Student: Which surface does this antibody Fv cover on its target, a DUF433 domain-containing protein from Clostridia?

Target: MQEISPGIVVDPEIKGGKPVIKGTRVPVDLLLGKLAGGATYEEVMEEYELTRDQIYAALRFAATVSTPITCNTTGRDLE

Starting design: VH: QVQLQESGPGLVEPSGTLSLTCAVSGGSDFGSQFWTWVRQTPGTGLEWIGEIDYTESTDYNPSLKSRVTISVDKSKNQFSLKLSSVIAADTAAYYCARESMSKNAIAYWGQGTLVTVSS VL: DIQMTQSPSSLSASVGDRVSITCRASQNIDIGLNWYQQKPGKAPKLLINAGKTLQSGVPSRVSGSGSGTDFTLTISSLQSEDFATYYCQQAHTDSWTFGQGTKVEIK

Tutor: It covers charged loops bearing K15, R25 and E49, and helical residues including L30, K34 and Y48. Target residues have no prefix; H: and L: mark the binder's heavy and light chains, each numbered sequentially. Every structure and outcome here is predicted by a model, with no binding measured.

Student: The starting design is our reference. H:S28 hydrogen-bonds to E47, while H:M101 in CDR-H3 bonds backbone to backbone with R25 and rests against V26, L30 and Y48. Is H:S28G with H:M101I an improvement?

Tutor: No, predicted binding is on par. Glycine releases E47, while isoleucine keeps the backbone bond and trades L30 for R25 packing, so another hydrophobic residue seems acceptable.

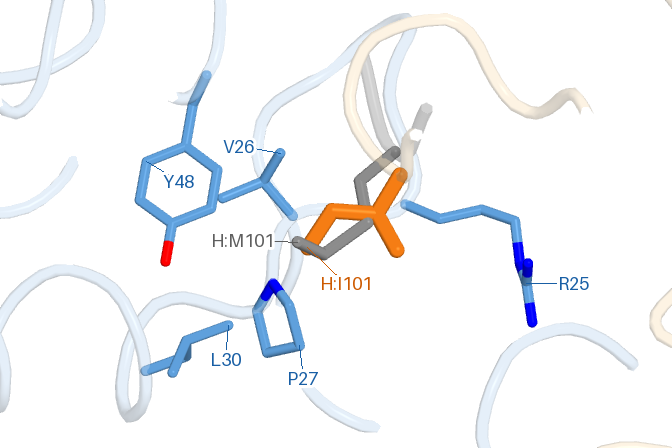
H:M101I near R25, V26 and Y48, with the old side chain gray, the new orange and target residues blue. In every panel, a dashed line is a polar contact in that particular model; a bond that most other predictions lack is treated as absent in the text.

Student: H:D53 in CDR-H2 forms a salt bridge with K15. What's the verdict on H:D53W with H:M101R, at that same hydrophobic patch?

Tutor: Unfavourable, with far weaker predicted binding. The model cannot place the binder reliably. Removing an acid beside K15 or putting charge among hydrophobic residues could each be responsible.

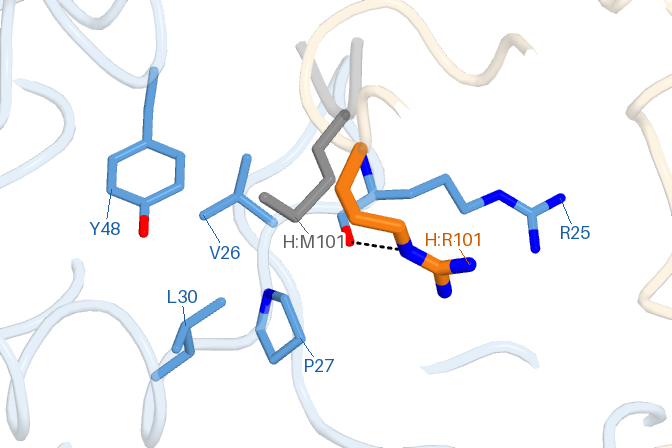
H:M101R with V26, L30 and Y48.

Student: L:H92 in CDR-L3 only grazes I14. Summarise the consequence of L:H92R.

Tutor: Enhanced predicted binding, making this the reference. Arginine forms a salt bridge with D11, probably helped by its length and positive charge.

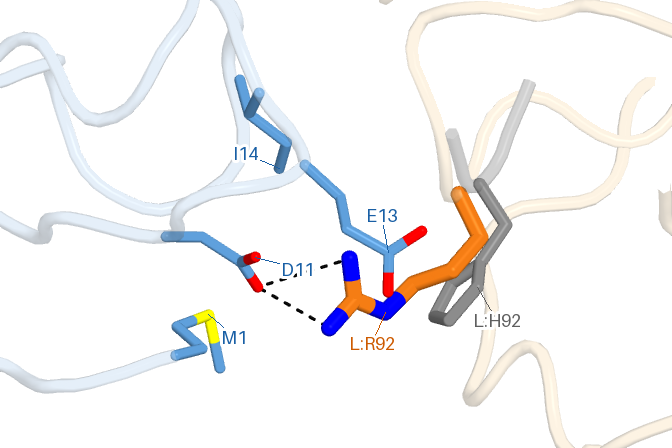
L:H92R with D11 and I14.

Student: H:S28 bonds to E47, H:E51 pairs with K15 and R25, and L:R92 with D11. H:Y54 hydrogen-bonds to K18 and D29 and lies against P27, D29 and L30. Do H:S28T, H:E51T, H:Y54P and L:R92Y improve things?

Tutor: No, it's a predicted step backward. Both threonines lose contact, proline keeps only L30, and the new tyrosine leaves D11 for a backbone bond with R25. The lost polar contacts probably share the blame.

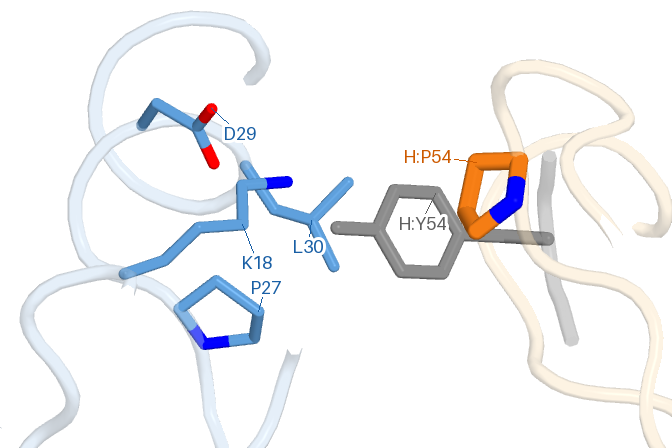
H:Y54P with K18, P27, D29 and L30.

Student: L:W96 lies against R25. What's the verdict on L:W96Y?

Tutor: Neutral: predicted binding is about unchanged. The smaller ring loses contact and R25 loses salt bridges, but H:M101 and L:A91 make new contacts with R25, perhaps compensating.

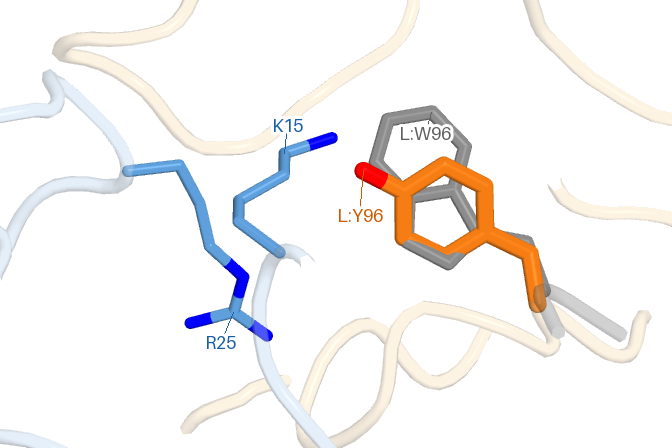
L:W96Y with K15 and R25.

Student: H:M101 still occupies the hydrophobic patch, and H:S102 hydrogen-bonds to E49 and the Y48 backbone. Summarise H:M101L with H:S102G.

Tutor: Enhanced predicted binding, so both join the reference. Leucine keeps the backbone bond and packs against R25, V26 and Y48. Glycine bonds backbone to backbone with Y48, and H:K103 settles against E49. Glycine may let the loop fit more closely, though neither replacement is tested alone.

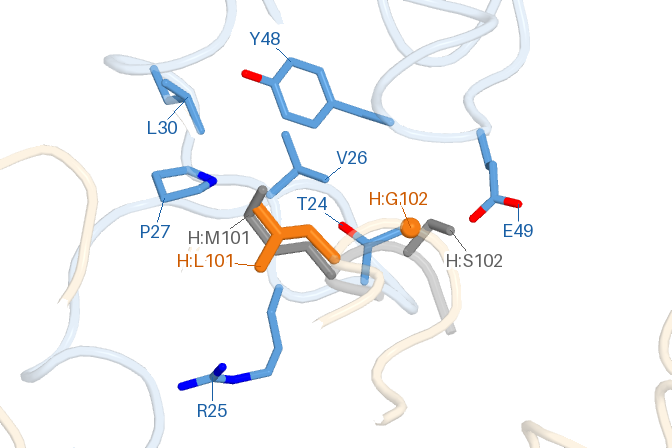
H:M101L and H:S102G with R25, V26, Y48 and E49.

Student: H:S28 now only brushes E47, and H:E99 in CDR-H3 has a salt bridge with R25. Is H:S28G with H:E99Q an improvement?

Tutor: No, it's predicted to be on par. Glycine makes no lasting contact, glutamine hydrogen-bonds to R25, and H:D59 pairs with K15. A neutral partner for R25 appears sufficient here.

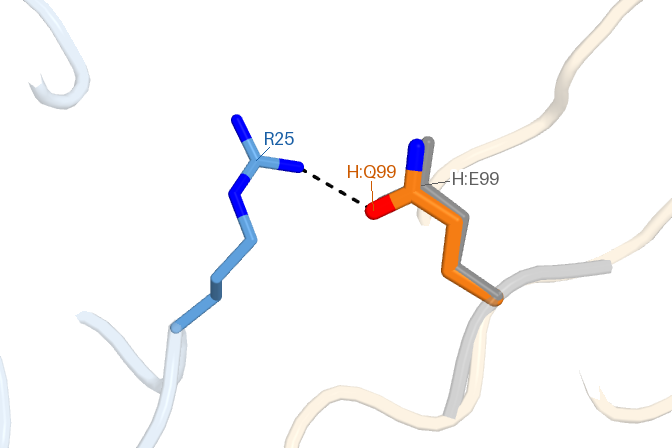
H:E99Q with R25.

Student: L:R92 pairs with D11, and L:W96 leans on R25. What's the verdict on L:R92Y with L:W96E?

Tutor: Unfavourable, with weaker predicted binding. Glutamate gains a salt bridge with R25, but tyrosine merely skims M1, D11 and I14. The new charge pair apparently cannot repay the lost one and the tryptophan packing.

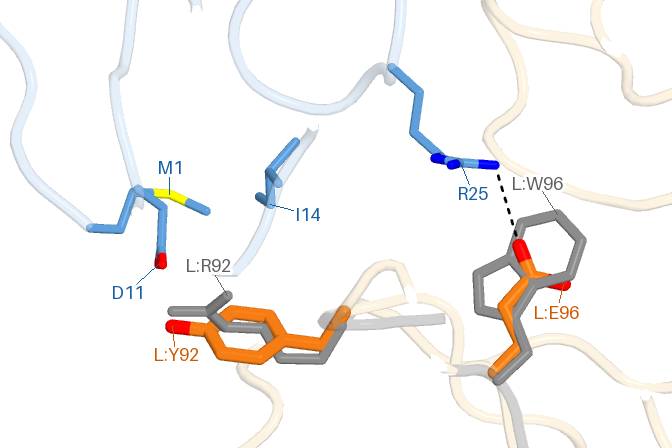
L:R92Y and L:W96E with D11, I14 and R25.

Student: H:D29 in CDR-H1 pairs with K34, and H:Y54 bonds to the target's K18 and D29. Summarise H:D29H with H:Y54L.

Tutor: Reduced predicted binding. Histidine gives up K34 and hardly reaches E47, while leucine keeps only L30. Hydrophobic bulk cannot supply tyrosine's hydrogen bonds, though the lost salt bridge may matter too.

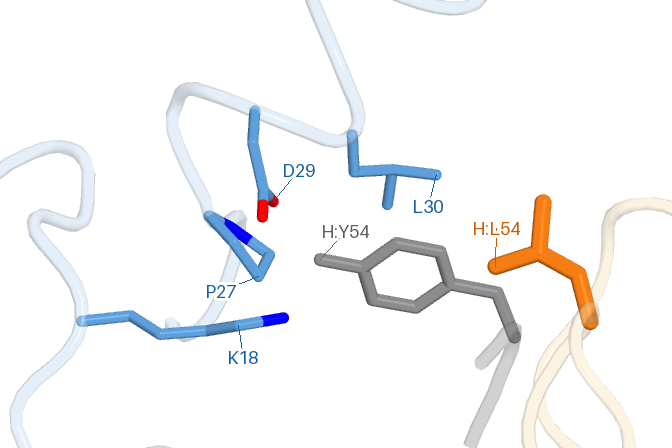
H:Y54L with K18, P27, D29 and L30.

Student: H:Y54 spans K18 to L30, H:E99 pairs with R25, H:S100 bonds to E49, and L:R92 pairs with D11. Do H:Y54T, H:E99S, H:S100G and L:R92Y improve on the reference?

Tutor: No, the prediction is a step backward. The smaller heavy-chain residues scarcely touch L30, R25 and E49 respectively, and tyrosine rests on M1 instead of pairing with D11. Lost reach and charge pairing are plausible causes.

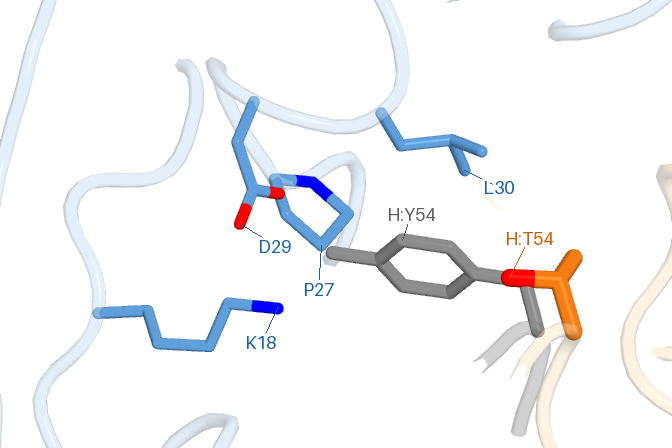
H:Y54T with K18, P27, D29 and L30.

Student: L:T93 touches E13. L:D94 bonds to the backbones of E13 and K15, packs against I14 and K15, and pairs with R25. What's the verdict on L:T93N and L:D94G, plus H:S100R and L:R92L, which replace partners of E49 and D11?

Tutor: Unfavourable, with far weaker predicted binding. H:R100 gains a salt bridge with E49, but L:L92 and L:N93 lie against M1, and L:G94 makes only a backbone bond with R25. CDR-L3 lets go of the loop from D11 to K15, which likely outweighs the gain.

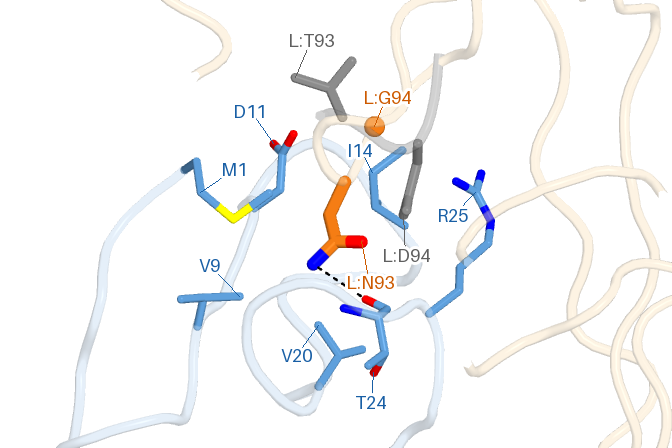
L:D94G and L:T93N with M1, I14 and R25, the old binder overlaid on the new pose.

Student: Back to H:E99 and its salt bridge with R25. Summarise H:E99Q alone.

Tutor: Essentially unaltered predicted binding, so it isn't kept. Glutamine again hydrogen-bonds to R25 while H:D59 pairs with K15, suggesting this position needs no charge.

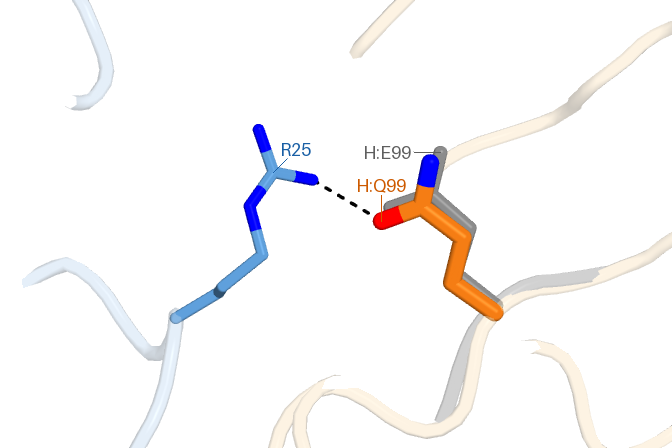
H:E99Q beside R25.

Student: Now H:E99Q, at that R25 contact, comes with H:A107G, L:I31V and L:T53N, where the old residues have no stable target contact. Is that an improvement?

Tutor: Yes, a predicted improvement, and all four enter the reference. Glutamine bonds to R25, H:D59 pairs with K15, and H:N104 gains T24, while H:L101 loses V26. The other three remain out of contact. Since H:E99Q alone is neutral, they may act indirectly, but the contacts don't explain the gain.

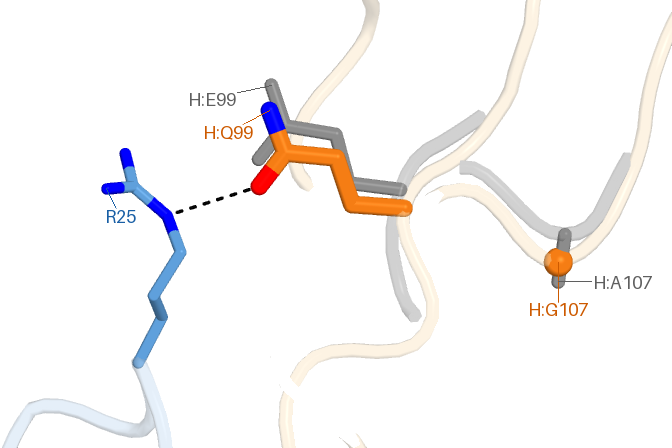
H:E99Q and H:A107G with R25.

Student: H:S28 again hydrogen-bonds to E47, while H:E56 in CDR-H2 makes no lasting contact. What's the verdict on H:S28G with H:E56L?

Tutor: Neutral, with predicted binding about the same. Neither new residue engages the target, so the serine's bond looks dispensable.

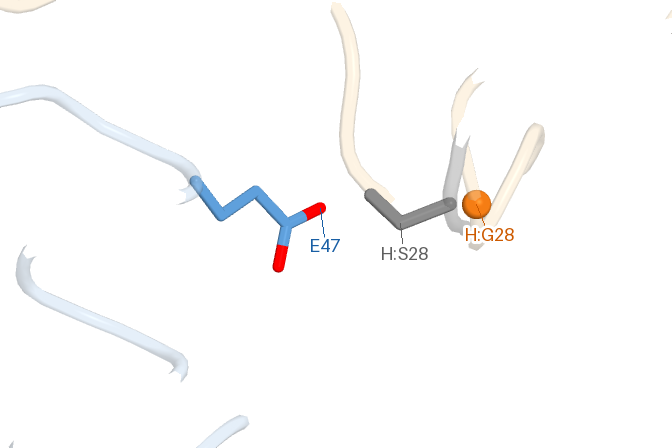
H:S28G with E47.

Student: Summarise H:E56L alone, at that non-contacting position.

Tutor: Essentially unaltered predicted binding. Leucine also stays clear of the target, presumably leaving it nothing to contribute.

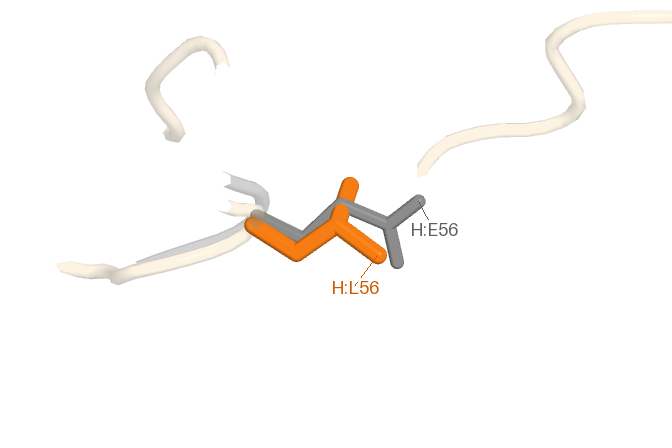
H:E56L, with no target residue near enough to draw.

Student: H:Y54 bonds to K18 and D29, L:R92 contacts M1 and D11, L:T93 touches E13, and L:D94 holds E13 through K15 and R25. Do H:Y54W, L:R92Y, L:T93P and L:D94Y improve binding?

Tutor: No, it's a large predicted step backward. Tryptophan keeps only L30, while the light-chain replacements rest against M1, G23 and E13. Their rings apparently cannot substitute for the lost hydrogen bonds and salt bridges.

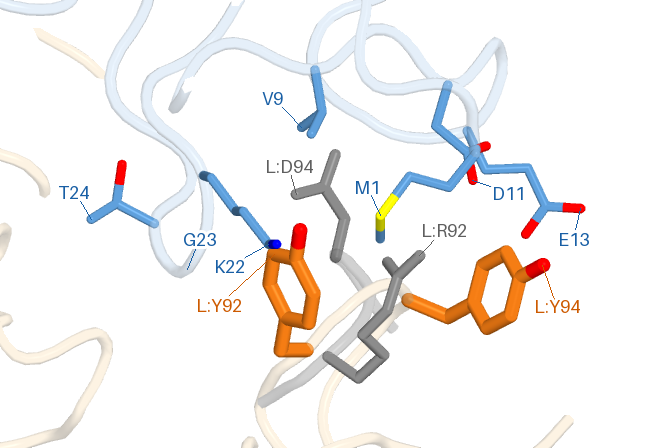
L:D94Y and L:R92Y with M1, D11, E13 and G23, the old binder overlaid on the new pose.

Student: Which design is best overall?

Tutor: The one carrying L:H92R, H:M101L, H:S102G, H:E99Q, H:A107G, L:I31V and L:T53N. It is predicted to bind far better than the start, with a confidently modelled interface.

Final design: VH: QVQLQESGPGLVEPSGTLSLTCAVSGGSDFGSQFWTWVRQTPGTGLEWIGEIDYTESTDYNPSLKSRVTISVDKSKNQFSLKLSSVIAADTAAYYCARQSLGKNAIGYWGQGTLVTVSS VL: DIQMTQSPSSLSASVGDRVSITCRASQNIDVGLNWYQQKPGKAPKLLINAGKNLQSGVPSRVSGSGSGTDFTLTISSLQSEDFATYYCQQARTDSWTFGQGTKVEIK

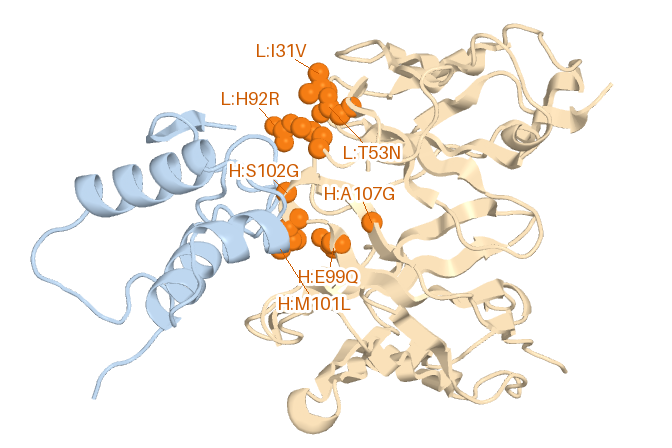
The final complex, target pale blue and binder pale orange, with side chains that differ from the start as orange spheres.

Student: So what does this target want from a binder?

Tutor: The predictions favour matched charges: L:R92 for D11, the only gain traced to a single replacement; H:E51, H:D53 and H:D59 around K15; L:D94 for R25 and the neighbouring loop; H:D29 for K34; and H:K103 for E49. They favour tyrosine at H:54, combining packing with hydrogen bonds, and hydrophobic H:L101 beside H:G102, bonded to the backbones of R25 and Y48. H:28 and H:56 look tolerant, H:99 accepts glutamine, and L:96 accepts tyrosine.

They argue against replacing H:Y54, L:R92 or L:D94, or combining bulk at H:53 with charge at H:101, although that evidence comes from grouped replacements. Avoid gaining a new salt bridge at the expense of the established contacts.